Interviewer: The target is a DUF3127 domain-containing protein from Chryseobacterium sp.

Target sequence: MEIYGTIIRRTEVEQKTENFRVQKFILDASYRDNTSGQMYENTLEFQVSGNSIEKLAAISDNSRVKVFFSPQGKEVEKKDGSGKFIAQNLNAWKFELLIQNQNGTQQSTGNNQSTTGSVYQK

Starting nanobody, numbered sequentially: QVQLVESGGGSVQAGGSLRLSCAASGNTVSELSRGWFRQAPGKEREGVAALSYLKGKTYYADSVKGRFTVSLDNAKNTVYLQMNSLKPEDTALYYCAAGWVSIHADPLVPKNYQYWGQGTQVTVSA

This is the structural model for those sequences.
Amino acid sequence: MEIYGTIIRRTEVEQKTENFRVQKFILDASYRDNTSGQMYENTLEFQVSGNSIEKLAAISDNSRVKVFFSPQGKEVEKKDGSGKFIAQNLNAWKFELLIQNQNGTQQSTGNNQSTTGSVYQK
Amino acid sequence: QVQLVESGGGSVQAGGSLRLSCAASGNTVSELSRGWFRQAPGKEREGVAALSYLKGKTYYADSVKGRFTVSLDNAKNTVYLQMNSLKPEDTALYYCAAGWVSIHADPLVPKNYQYWGQGTQVTVSA
């Protein structure tokens, strides 16, 4: 499945087990219908794991992207024994960069002399 | 790729008026938010006026409300800043910016914009 949006924040990478890391990011997938002028708010939480963590790390906050993802869910017993719930997430596994936000991350303090408006269409 | 070119800067006496223009070219520029920013010597770049694409609203810094008006000509991809009742403290290098600004972001904050012009000088003498 595919969706367009802006990465607005991310969590730290979390080591769940010896062999499993996860990270979450928030995507603002809001859009405007240009005919009606109606804005539709859509704010989504995504998960990345394994190799996809490094793919996300290459993309700065406030960048506009196309996110490739799969919904995943399973029924899980509640810890208190009161029944079951659906544990679900949106697993992102590929990104296409539409608009690179120059100087949008806290890590990019050294690159403001060579990059102005680094936005590419694929 | 989006390119922005400012024009209309110059020198004016206090109480005067100037109109800045920012011509934009490039793909999808009609779906971008537009902003005017300024930087005076020794100060940080600050938001002056913006048009939010997603929210369909205009935003102004408190220091310019009632004096400055931002507008957009979609057919020409050109944004304007009408500056009236100019004051010496309005003296600055004025930048036009464009970007995809999230509904969770402040449209008057420079870091939320991806494309920038080179700037045009506005000087207001007492």

Designer: All structures and effects here are computed, not measured by experiment.

Interviewer: The first step is I103M+Y115L, in the binder's CDR3. I103 rests against target S30, M39 and E41, with a backbone hydrogen bond to D28, while Y115 contacts target I99. Does the pair weaken or strengthen binding?

Designer: It weakens predicted binding, so the starting design remains the running best. No reliable pose emerges. Losing isoleucine's branched shape or tyrosine's ring could each spoil the fit.

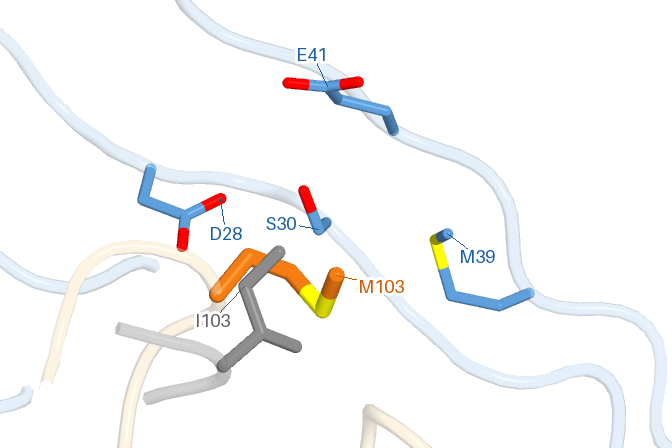
I103M by target D28, S30, M39 and E41, with the old side chain gray, the new orange and target residues blue. In every panel, a dashed line is a polar contact in that particular model; the description keeps to bonds found in a majority of the models.

Interviewer: In CDR2, Y53 lies against target R32, hydrogen-bonding to it through the backbone and also to N34. In CDR3, W100 bonds to target T6 and leans on R64. Does Y53E+W100D hurt binding?

Designer: Yes, badly, in the prediction, and the complex becomes uncertain. Acids might seem natural partners for arginines, but they probably cannot replace broad aromatic surfaces. Neither change can be blamed alone.

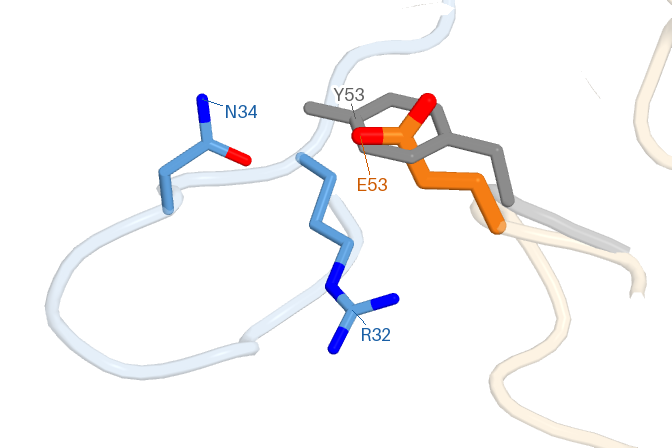
Y53E beside target R32 and N34.

Interviewer: Binder H104, in CDR3, touches target I8 and D28 and hydrogen-bonds to T43. What would you expect H104F to do to binding?

Designer: Probably weaken it greatly, with no dependable pose. Phenylalanine keeps a ring but has no polar group for T43, which may be the problem.

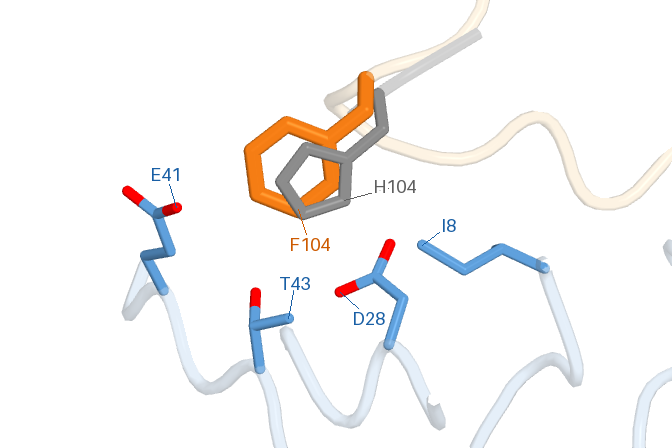
H104F among target I8, D28, E41 and T43.

Interviewer: Nearby, binder S102 sits against target D28 and hydrogen-bonds to it. Is S102H an upgrade or a downgrade?

Designer: Neither; it is predicted to be a sideways move, and serine stays. In a shifted pose, histidine touches target T6, I8 and D28 and bonds to N62 instead of D28. Binder I103 gains side contact with D28, but H104 loses I8 and D28. Gains and losses seem to cancel.

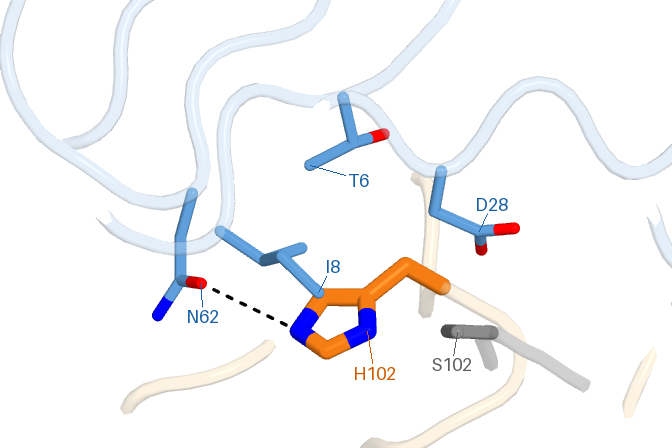
S102H with target T6, I8, D28 and N62.

Interviewer: Back to binder H104, with its contacts to target I8 and D28 and its bond to T43. Does H104Y weaken or strengthen binding?

Designer: It strengthens predicted binding and becomes the running best. The pose adjusts, and tyrosine keeps those interactions while also nestling against T43. Since phenylalanine differs only by the hydroxyl, this site appears to want a ring that can hydrogen-bond.

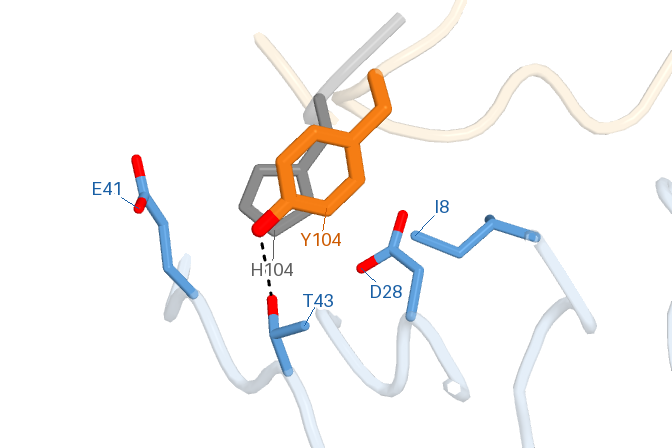
H104Y among target I8, D28, E41 and T43.

Interviewer: In that design, Q114 of CDR3 rests on target I99. Does Q114E hurt binding?

Designer: Yes, the model has it hurting severely, with no trustworthy pose. The shape hardly changes, so the likely cause is a negative charge beside a hydrophobic residue, or the loss of the amide's hydrogen-bond donor.

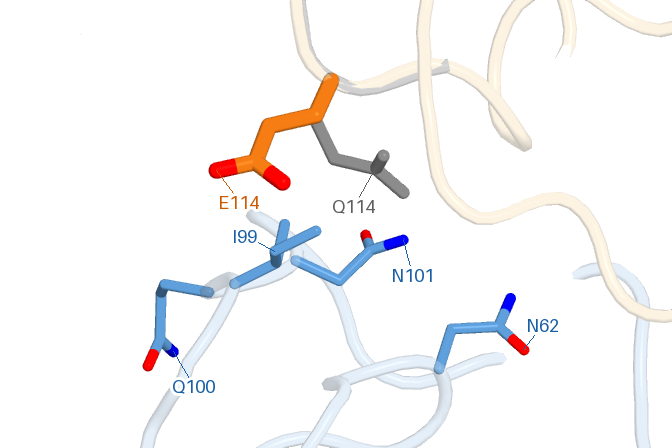
Q114E near target N62, I99, Q100 and N101.

Interviewer: E31, in CDR1, hydrogen-bonds to target N34. Binder Y53 does too, besides its contact and backbone bond with R32. What would you expect from E31K+Y53W?

Designer: Probably much weaker binding, and the binder cannot be placed reliably. Both partners of N34 change at once, and lysine may bring an unwelcome positive charge toward target R32.

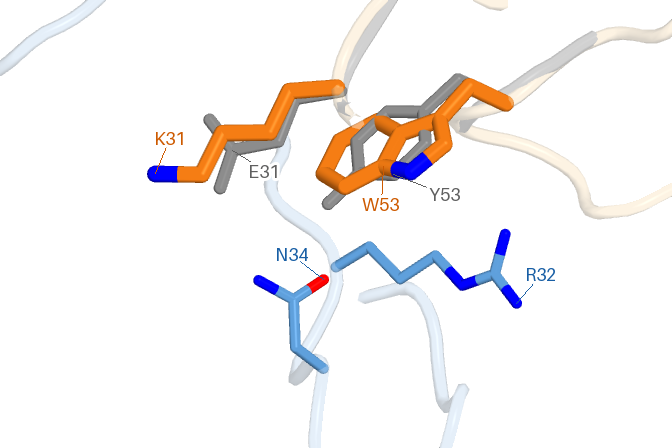
E31K+Y53W by target R32 and N34.

Interviewer: Take Y53W alone, replacing the tyrosine that engages target R32 and N34. Upgrade or downgrade?

Designer: A predicted downgrade, though milder than the pair, which suggests E31K adds harm of its own. After a shift in pose, tryptophan keeps both interactions with R32 but loses the N34 bond, plausibly for lack of tyrosine's hydroxyl.

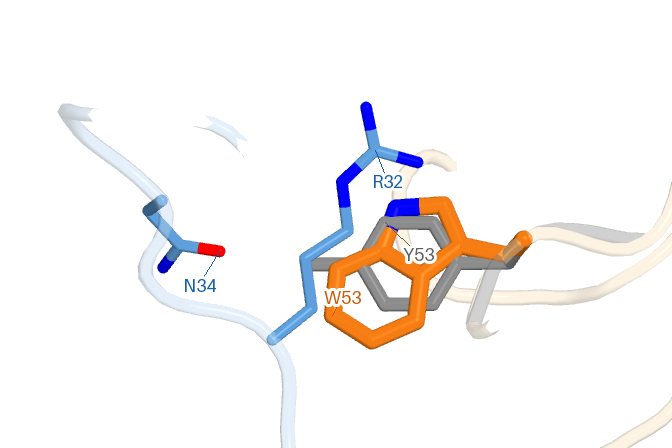
Y53W beside target R32 and N34.

Interviewer: Does Y53Q, at that same contact with target R32 and N34, weaken or strengthen binding?

Designer: It weakens it sharply in the model. The binder shifts, and glutamine retains only the backbone bond to R32. Binder E31 loses its N34 bond too. Polarity without a ring apparently cannot hold this patch together.

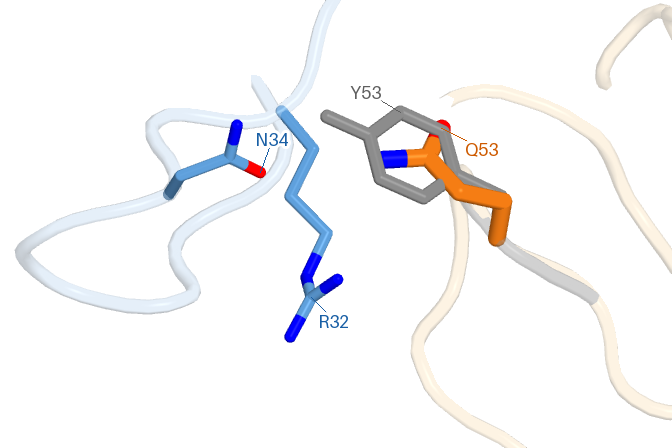
Y53Q beside target R32 and N34.

Interviewer: And does Y53V, at the same spot, hurt binding?

Designer: Yes, the predicted loss is large, and no convincing pose forms, so tyrosine stays. Valine is probably too short to cover target R32, and its side chain cannot bond to N34.

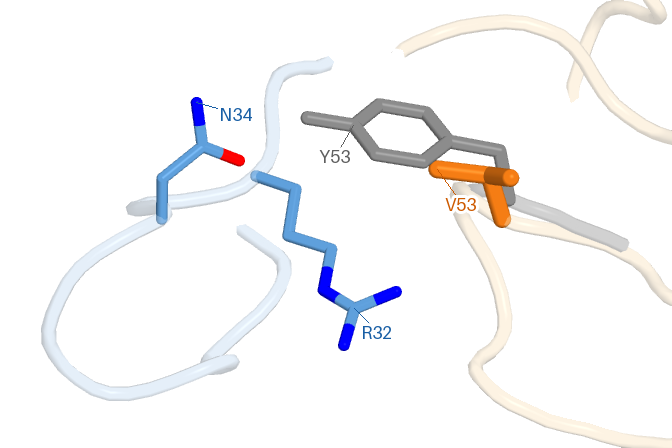
Y53V beside target R32 and N34.

Interviewer: A105, in CDR3, has no consistent contact with the target. What would you expect A105R to do to binding?

Designer: Probably strengthen it, and it joins H104Y in the running best. With the pose adjusted, arginine lies against target I8 and N62 and hydrogen-bonds to the I8 backbone and to N62. Its long, polar-tipped side chain seems to reach partners that alanine cannot.

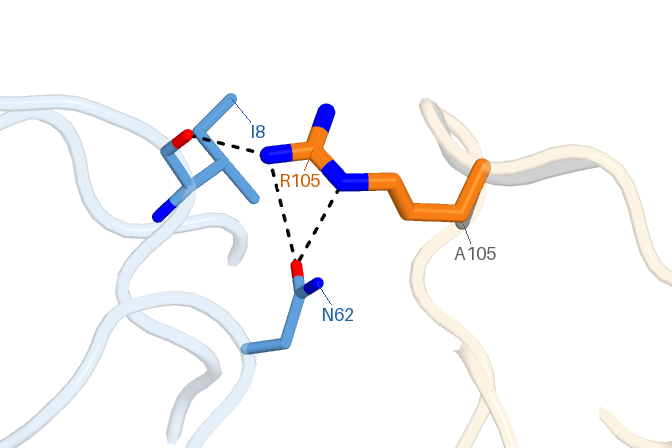
A105R with target I8 and N62.

Interviewer: G56, in CDR2, only grazes target R32, and N112, in CDR3, just brushes target N62. Is G56A+N112Y an upgrade or a downgrade?

Designer: An upgrade by prediction, and both changes enter the running best. The pose moves, and Y112 settles against N62, while binder R105 keeps only its hydrogen bond to that residue. A56 still just skims R32. The ring's added surface is a plausible reason, but neither change is tested alone.

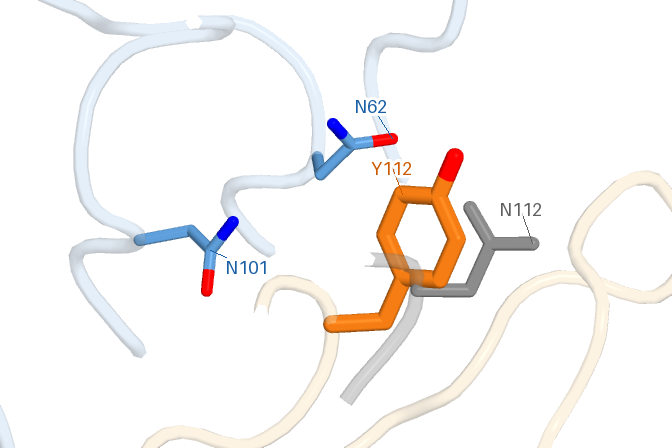
N112Y near target N62 and N101.

Interviewer: K111, in CDR3, makes a backbone hydrogen bond with target N101. Does K111N weaken or strengthen binding?

Designer: It is predicted to weaken it greatly, leaving the pose unresolved. A backbone bond could survive a side-chain swap, so the contacts don't explain this.

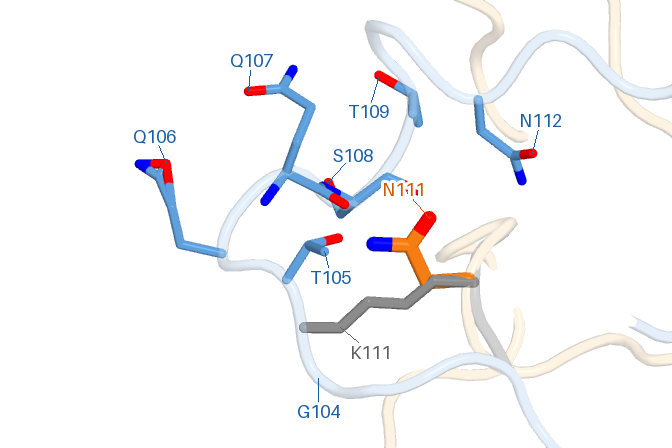
K111N with target G104, T105, Q106, Q107, S108, T109 and N112.

Interviewer: L54, in CDR2, leans on target Y31. Does L54H hurt binding?

Designer: Yes, heavily, according to the model. Histidine still meets Y31 in a shifted pose and even adds a hydrogen bond to the backbone of target S30. Perhaps that cannot repay the cost of burying a polar ring where leucine fits.

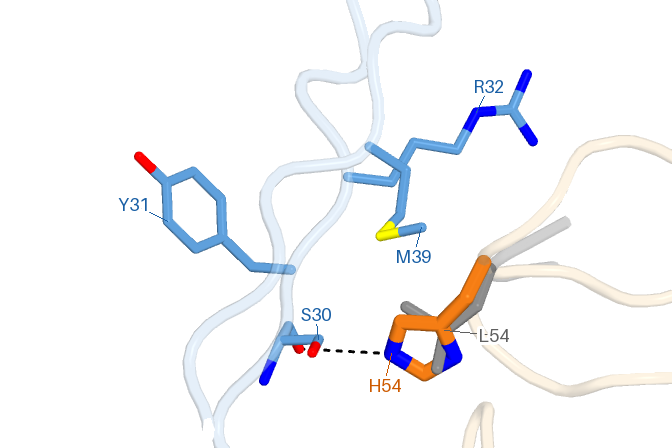
L54H among target S30, Y31, R32 and M39.

Interviewer: Binder I103 still contacts target S30, M39 and E41, with its backbone bond to D28. What would you expect from I103L?

Designer: Probably weaker binding, so isoleucine stays. Leucine keeps the same partners, and the pose shift even brings binder L54 against target M39. The contacts don't account for the loss, though isoleucine's branching close to the backbone may suit this spot better.

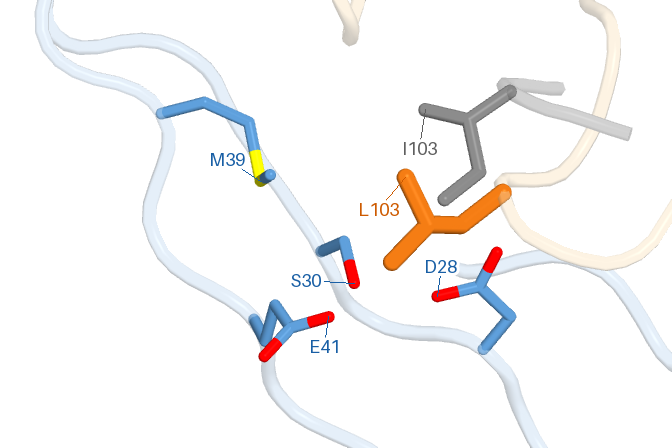
I103L by target D28, S30, M39 and E41.

Interviewer: Which design comes out best overall?

Designer: The one carrying G56A+H104Y+A105R+N112Y. It has a confidently modelled interface and is predicted to bind far better than the start.

Its sequence: QVQLVESGGGSVQAGGSLRLSCAASGNTVSELSRGWFRQAPGKEREGVAALSYLKAKTYYADSVKGRFTVSLDNAKNTVYLQMNSLKPEDTALYYCAAGWVSIYRDPLVPKYYQYWGQGTQVTVSA

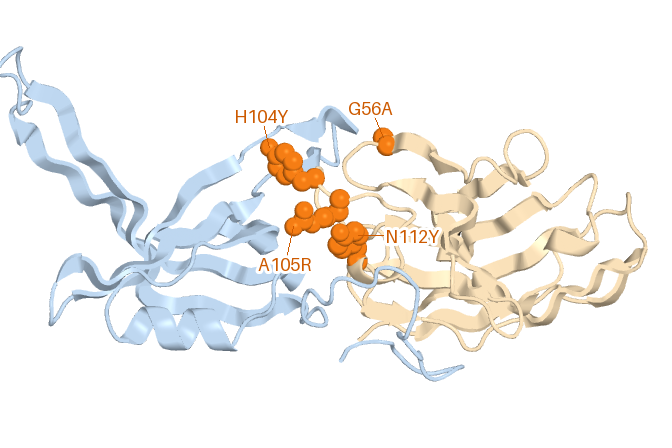
The whole final complex, with the target pale blue, the binder pale orange and side chains that differ from the start as orange spheres.

Interviewer: What does this target want from a binder?

Designer: The predictions favor a CDR3 that covers the target's strands with both close fit and hydrogen bonds. That means isoleucine at 103 against target S30, M39 and E41, a ring with a polar group at 104 for T43, and a long hydrogen-bond donor at 105 for I8 and N62. Binder W100 and S102 hold target T6, R64 and D28. Tyrosine at 112 covers target N62, though it shares its credit with A56.

Around target Y31, R32 and N34, they favor tyrosine at binder position 53 and leucine at 54, with E31 retained. By target I99 and N101, they favor keeping binder K111 and a neutral Q114.

They disfavor removing the ring or hydroxyl at 53, a purely hydrophobic ring at 104, histidine at 54 and an acid at 114. Even a conservative swap at 103 lowers predicted binding, and an extra hydrogen bond is no guarantee of a gain.